# Mutating a minibinder against a Chloroflexota hydrogenase maturation protease

The target is a hydrogenase maturation protease from unclassified Chloroflexota, possibly one domain of it.

Target sequence: MGKFVVGIGNVLLRDEGIGCHVVHALEESALADVEIIDGGTCPDVLQLLGDADKLVIVDAVEGGGMPGQIYRFRPEDITLERKLVLSLHDTSLTDSLRLMQLWHNVGETVIIGVEPRELSWGLELSPELQERMPQIIHAILEELNNTNPKGEMKC

Starting binder sequence: SELMREIRDFYSEMLELVGGHEFLRAQVERDYRSLIDFFREAGGNGESDQRIARRAMRYMRRRFQRRLQ

Modelled complex:
Amino acid sequence: MGKFVVGIGNVLLRDEGIGCHVVHALEESALADVEIIDGGTCPDVLQLLGDADKLVIVDAVEGGGMPGQIYRFRPEDITLERKLVLSLHDTSLTDSLRLMQLWHNVGETVIIGVEPRELSWGLELSPELQERMPQIIHAILEELNNTNPKGEMKC
Amino acid sequence: SELMREIRDFYSEMLELVGGHEFLRAQVERDYRSLIDFFREAGGNGESDQRIARRAMRYMRRRFQRRLQ
Repeated sequence: MGKFVVGIGNVLLRDEGIGCHVVHALEESALADVEIIDGGTCPDVLQLLGDADKLVIVDAVEGGGMPGQIYRFRPEDITLERKLVLSLHDTSLTDSLRLMQLWHNVGETVIIGVEPRELSWGLELSPELQERMPQIIHAILEELNNTNPKGEMKC
Repeated sequence: SELMREIRDFYSEMLELVGGHEFLRAQVERDYRSLIDFFREAGGNGESDQRIARRAMRYMRRRFQRRLQ
């Protein structure tokens, strides 16, 4: 079983493409033992991953925070009160997550959401999101290293 | 228009590039739809619109190439 980072978003809609831009940057870092996938606007990729120890999803999330705010949550934290969280993609990311969990053995799934500022046509991230790239990447790396069950590993 | 033709050519090129890779074909289809949505809303006649679309296609092509390596 392995570790996956999946970016979700639309690169044509500026900050909605944050997930794609982040995974592109991670691919350049050549992380060991982590499969990095640019899912684009196609959350159905989650159905094809198979079993995993850790899945980190990066997505633009309207959570009512400041532009560039980073959210960390699990699929079970998604509720009707948080419907705006995943609405940017006009997709069934929530449905894809449910189907993945029904059909695959996934140890832990974490969503790293980033609050957008600019959603107009264009490829450029807003300055706010571009400045947060190091913190977004750090959050992903923290989650990738946070898969050790209690008592499994001795440092 | 010329931009729309470029978008159609890109679609055909990417389908040939990814071949029988089922997931990558699904991504090509979604990228194509995103480009079509852009073209319909922006009109595709301005230089900035053409530059945005061409940069997007270059990004998308690089993504598929990296996945195939």

All structures and effects described here are predictions from a structural model, plausible but untested by experiment.

## F23Y + S34V + R66Y

Once these mutations are made, the predicted interaction is severely undermined. In the parent, here the starting binder, Phe23 rests against target Ile37, Val45 and Leu48, Ser34 grazes the surface, and Arg66 forms salt bridges with target Glu27 and Glu28. The variant has no reliable pose. Burying a hydroxyl and losing the charge pairs are both possible causes.

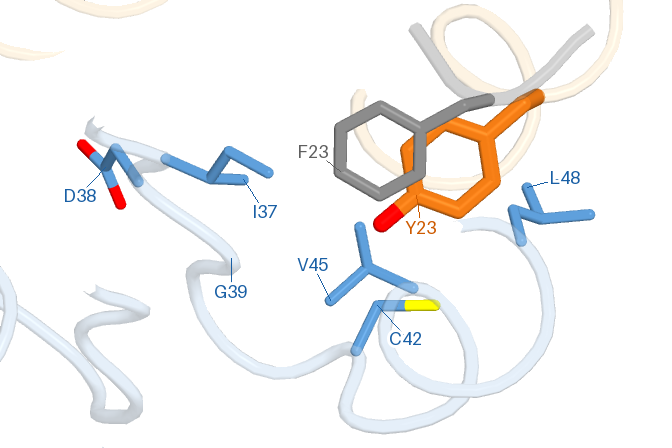
F23Y near target Ile37, Val45 and Leu48, with the old side chain gray, the new one orange and target residues blue. These views use one predicted model apiece and draw its polar contacts as dashes; a bond that most other predictions lack is treated as absent in the text.

## S34W + F38D + M60F

This variant is predicted to bind much less tightly than the parent. The model cannot place it with confidence. Binder Ser34 and Met60, both lightly touching target Leu12, become bulky aromatics that may not fit, while Phe38 trades the ring lying against target Trp121 for a carboxylate.

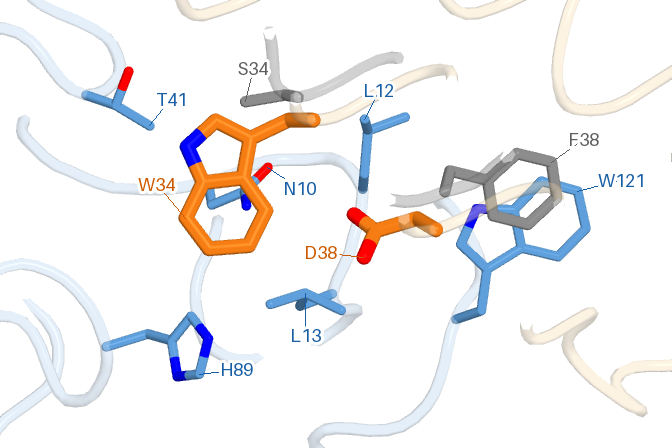
S34W and F38D near target Asn10, Leu12, Thr41 and Trp121.

## A26E + Q27Y + R55M

The variant is predicted to bind far more weakly than the parent. No dependable pose emerges. In the parent, Gln27 hydrogen-bonds to the backbone of target Asp38 and Gly39, and Arg55 pairs with target Glu124. Methionine cannot form that salt bridge, and binder Glu26 may be repelled by target Asp44.

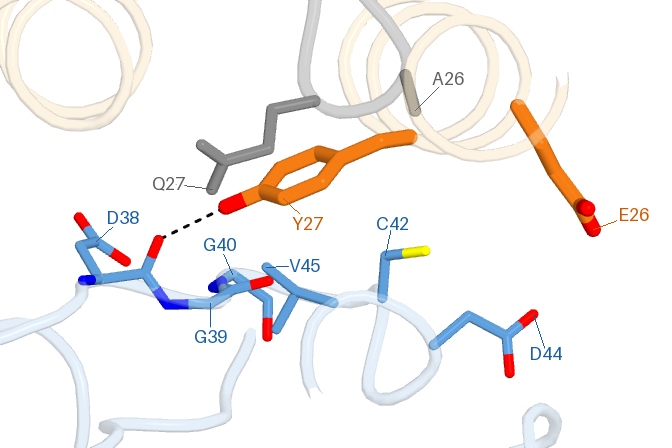
Q27Y and A26E near target Asp38, Gly39, Cys42 and Asp44.

## R30D + I52F

Relative to the parent, this pair improves predicted binding. On binder helix 3, Ile52 reached only target Gly122, whereas Phe52 spreads across Leu12, Trp121, Gly122 and Leu123. On helix 2, Asp30 gives up arginine's salt bridge with target Asp44 but still hydrogen-bonds to Thr41. The wider hydrophobic packing is the likelier benefit, though neither mutation is tested separately. This variant becomes the parent.

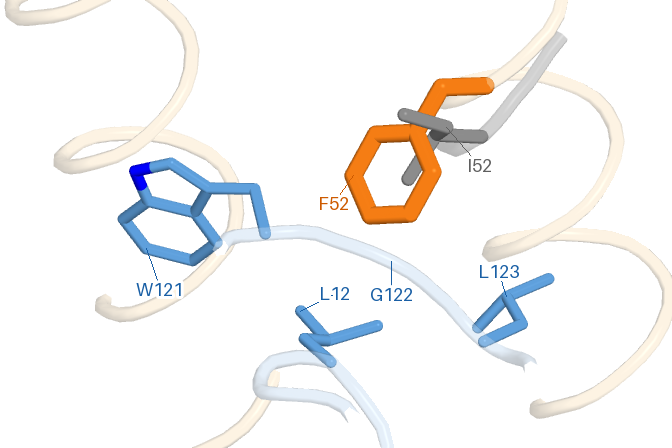
I52F near target Leu12, Trp121, Gly122 and Leu123.

## F23I + Q27M

These substitutions are about neutral for predicted affinity. Binder Ile23 keeps target Leu48 and gains Asp44, but leaves Gly39 and Val45. Met27 replaces a hydrogen bond to the target Gly39 backbone with packing against Gly39 and Cys42. Gains and losses appear to cancel, and the parent stays.

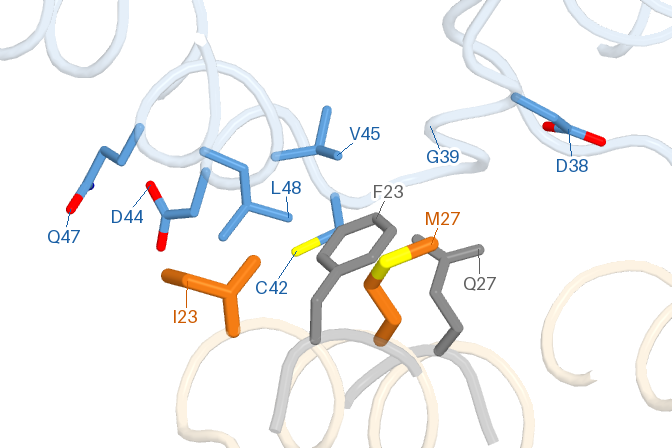
F23I and Q27M near target Gly39, Cys42, Asp44 and Leu48.

## Q27M + F38Y

With both mutations in place, the modelled interaction is greatly weakened. Binder Met27 again swaps its hydrogen bond for packing, and Tyr38 lies against target Trp121 as phenylalanine did. Because Q27M was tolerated alongside F23I, suspicion falls on the added hydroxyl, although the contacts show no clear fault.

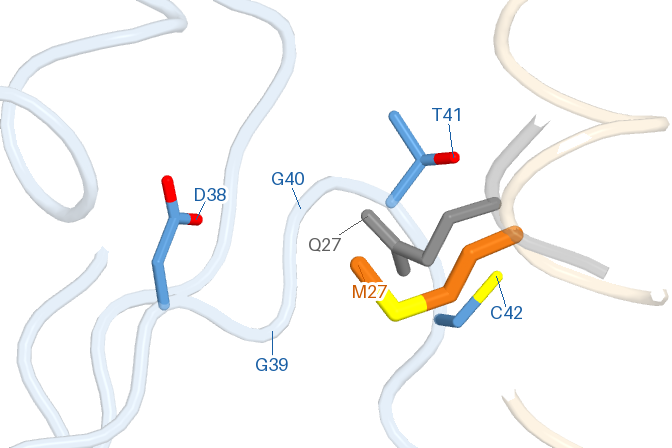
Q27M near target Asp38, Gly39, Thr41 and Cys42.

## Q27F + L35A

This combination is expected to bind far less tightly than the parent. Its pose is uncertain. Binder Phe27 cannot hydrogen-bond to the target Gly39 backbone as glutamine does, and alanine is probably too short to replace Leu35 against target Leu12.

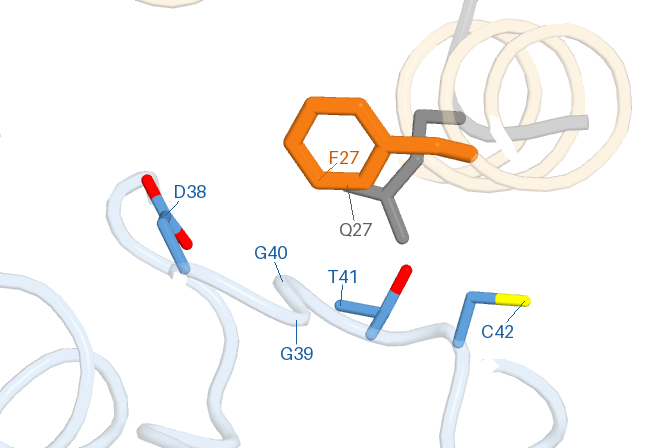
Q27F near target Asp38, Gly39, Thr41 and Cys42.

## F23L + A26V + R55Q

The variant is expected to bind less strongly than the parent. Binder Leu23 meets target Ile37 and Val45 but loses Gly39 and Leu48, and Val26 only brushes the surface. Gln55 loses the salt bridge to target Glu124 and most of the packing on Leu123, a plausible part of the cost.

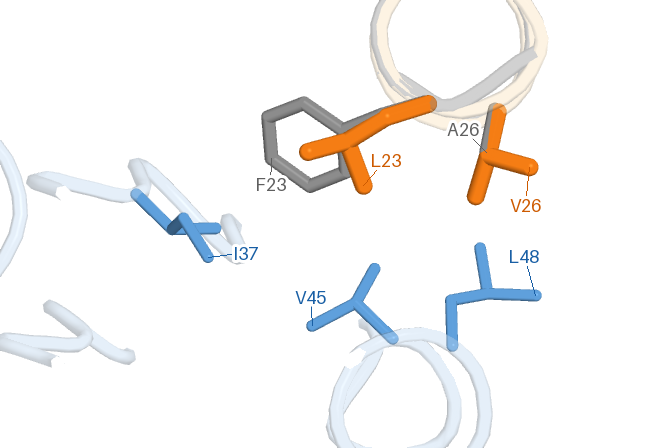
F23L and A26V near target Ile37, Val45 and Leu48, with the old binder laid onto the new pose.

## A26V + D30H + R55F

What this set does to predicted binding is reduce it sharply. Binder Val26 now packs against target Cys42, and His30 keeps aspartate's contacts while adding a hydrogen bond to the target Thr41 backbone. However, Phe55 cannot pair with target Glu124, and both it and Phe52 largely lose Leu123. Those losses seem to outweigh the gains.

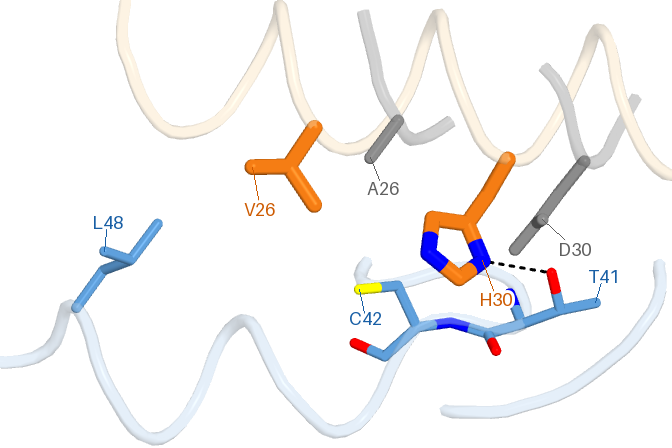
D30H and A26V near target Thr41, Cys42 and Leu48.

## L35K + F38V + R67F

These substitutions greatly reduce predicted affinity. The variant finds no convincing pose. Binder Lys35 brings a charge to where leucine met target Leu12, Val38 offers target Trp121 less surface, and Phe67 cannot reproduce arginine's hydrogen bond to the target Asp38 backbone. Any of these could matter.

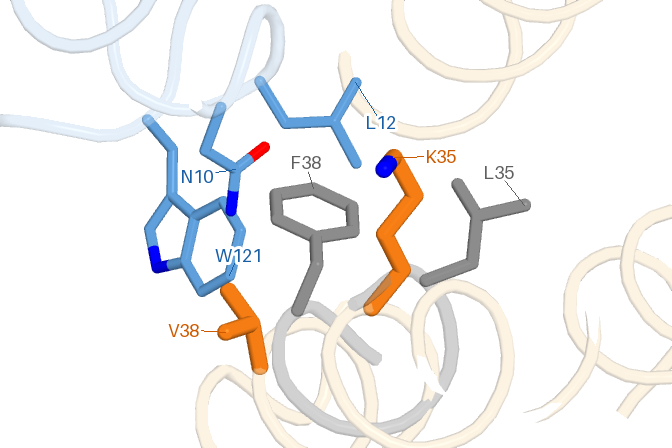
L35K and F38V near target Asn10, Leu12 and Trp121, with the variant laid onto the parent's pose.

## D30S + F38I + R63H

Once these are introduced, the predicted interaction is badly undermined. Binder Ser30 keeps the hydrogen bond to target Thr41 but not the packing, and His63 reduces a salt bridge with target Asp38 to a hydrogen bond. Ile38 touches target Leu12 and Trp121, yet binder Asp37 and Glu41 no longer pack on that tryptophan, suggesting a looser hold.

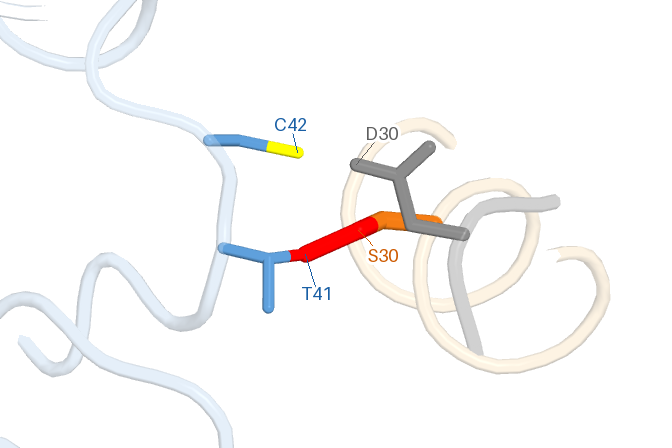
D30S near target Thr41 and Cys42.

## F38V + E41L + R63E

This variant is predicted to bind much more weakly than the parent. Binder Val38 still touches target Trp121, but Leu41 loses glutamate's hydrogen bond and packing there. Glu63 abandons target Val11 and Asp38 and rests on His24, as might be expected when a salt bridge turns into like charges.

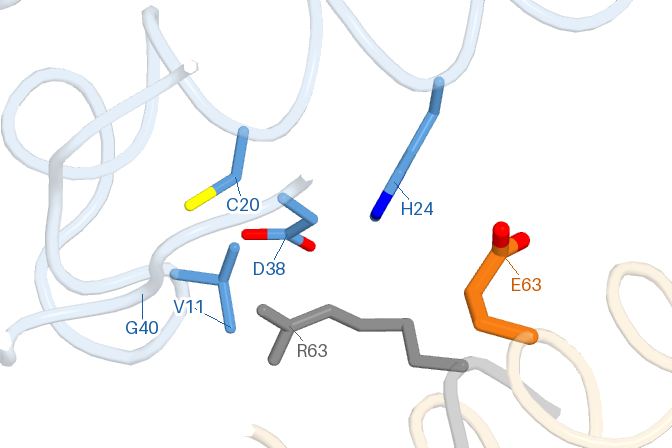
R63E near target Val11, His24 and Asp38.

## F23I + A26R + A42Q

The variant is predicted to bind more strongly than the parent. Binder Ile23 lies against target Asp44, Val45, Gln47 and Leu48. Where alanine only skimmed target Cys42, Arg26 reaches Asp44, restoring the salt bridge once made by binder Arg30. Gln42 adds packing on target Trp121 that alanine lacked. Binder Asp30 loses its hydrogen bond to target Thr41, but the new contacts apparently compensate. All three mutations carry forward.

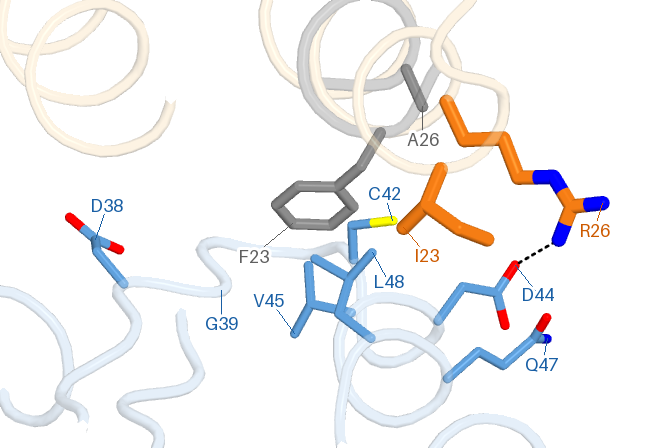
F23I and A26R near target Asp44, Val45, Gln47 and Leu48.

## R26Y + F52E + R67E

Relative to the new parent, these mutations cut predicted binding steeply. No trustworthy pose is found. Binder Tyr26 cannot form the salt bridge with target Asp44, and Glu52 puts a charge where phenylalanine covered target Leu12 and Leu123. Binder Arg67 made only glancing contact, so its reversal is harder to judge.

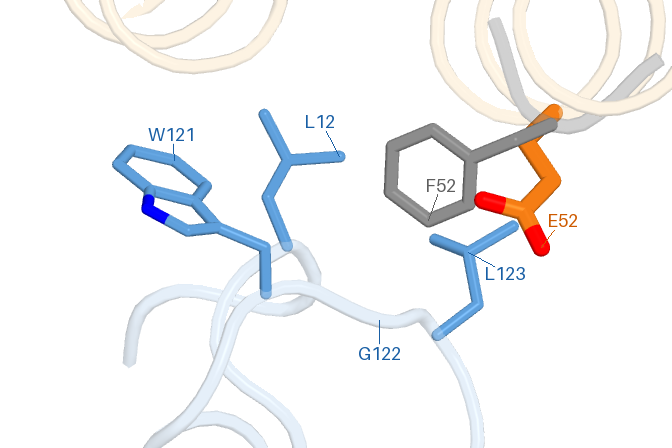
F52E near target Leu12, Trp121, Gly122 and Leu123.

## I23L + R66F + R67T

These substitutions lower predicted affinity by a wide margin. Binder Leu23 retains only target Leu48 from isoleucine's broad patch, Phe66 touches target Glu27 without arginine's salt bridge, and Thr67 makes no lasting contact. Both packing and charge pairing probably suffer.

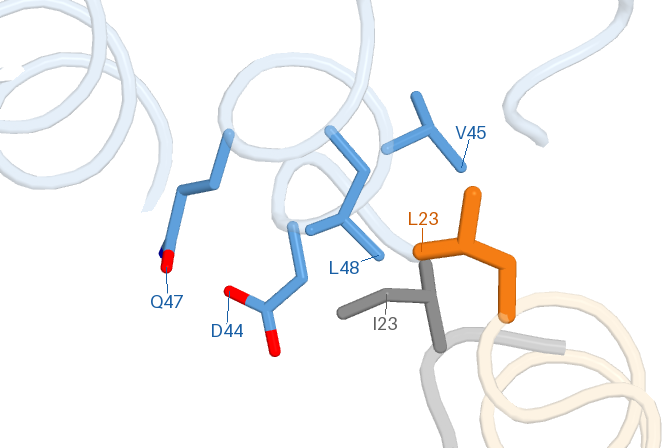
I23L near target Asp44, Val45, Gln47 and Leu48.

## L35F + D37P + M60L

With these mutations, the modelled interaction is weakened. Binder Phe35 meets target Leu12 more fully than leucine did, but Leu60 loses methionine's contact with it. Pro37 still touches target Trp121, though proline in place of aspartate may strain helix 2.

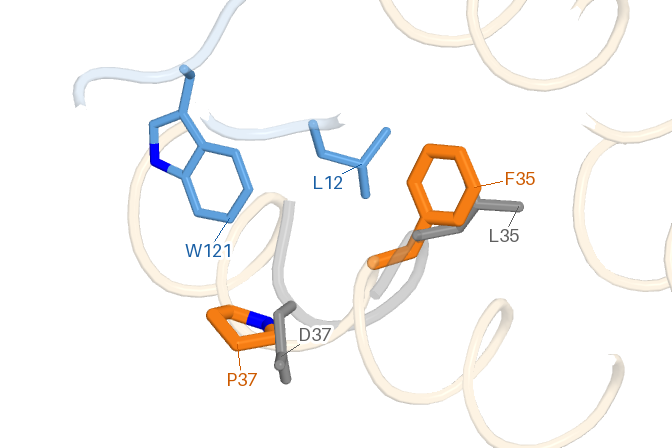
D37P and L35F near target Leu12 and Trp121.

## S34I + Q50F + A56G

This variant is predicted to bind more tightly than the parent. Binder Ser34 packed only on target Leu12, while Ile34 fills the space among Asn10, Leu12, Thr41 and Trp121. Position 50 stays off the interface, and Gly56, like alanine, only grazes target Leu12 and Leu123. The contacts point to Ile34, although it is not tested alone. This variant becomes the parent.

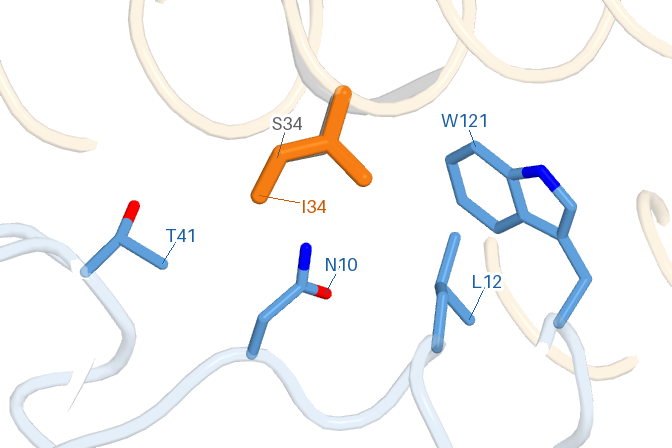
S34I near target Asn10, Leu12, Thr41 and Trp121.

## Y11H + E22A + R66K

The variant is expected to bind about as strongly as the parent. Binder positions 11 and 22 have no persistent target contact before or after. Lys66 keeps the positive charge and the packing on target Glu27, and losing the salt bridge has no evident cost. The parent is kept.

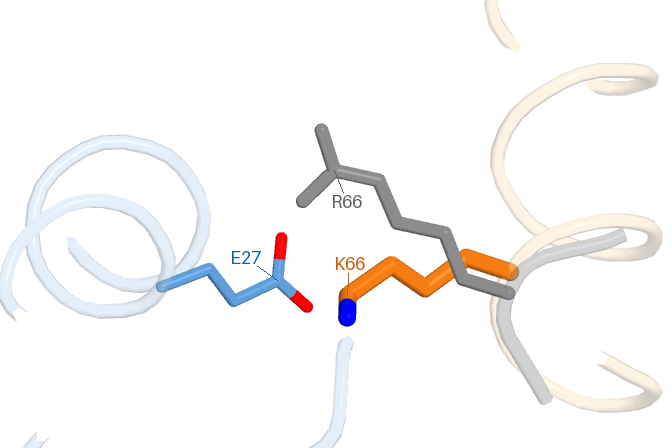
R66K near target Glu27.

## What the predictions favor

The best design carries F23I + A26R + R30D + S34I + A42Q + Q50F + I52F + A56G. It has a confidently modelled interface and is predicted to bind far better than the starting binder.

Final binder sequence: SELMREIRDFYSEMLELVGGHEILRRQVEDDYRILIDFFREQGGNGESDFRFARRGMRYMRRRFQRRLQ

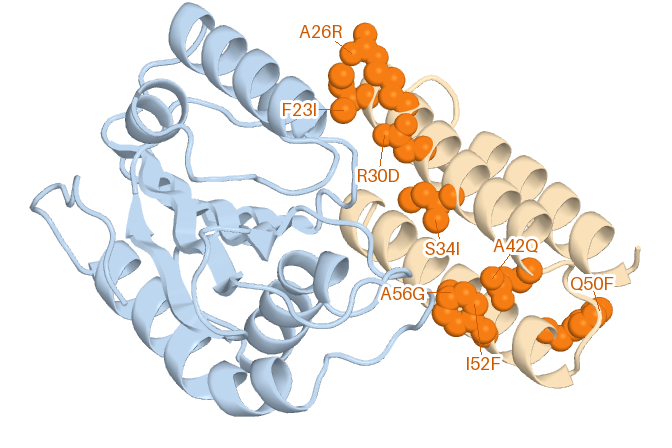
The final complex, with the target pale blue, the binder pale orange and side chains that differ from the start as orange spheres.

Binder helices 2 and 3 carry the interface. Since mutations always come in groups, the preferences at each position are inferences.

The predictions favor hydrophobic cover for target Leu12 and the Trp121 to Leu123 loop, supplied by binder Ile34, Phe38, Phe52 and Met60. Binder Asp37, Glu41 and Gln42 also flank that tryptophan, with Glu41 hydrogen-bonding to it. Fit seems to matter as well as hydrophobicity: variants with valine or tryptophan at 34 fare poorly, as does every variant replacing Phe38. Elsewhere, binder Ile23 covers target Val45 and Leu48, Tyr59 lies on target Val11 and His24, and Gln27 hydrogen-bonds to the backbone of target Asp38 and Gly39.

The target's acidic residues favor long, positive partners. Binder Arg26 pairs with target Asp44, Arg55 with Glu124, Arg63 with Asp38, Arg66 with Glu27 and Arg67 with Glu35, and lysine appears tolerable at 66. The predictions argue against removing the charge at 55 or 63, placing acids at 38 or 52, putting aromatics at 27, and introducing proline into helix 2.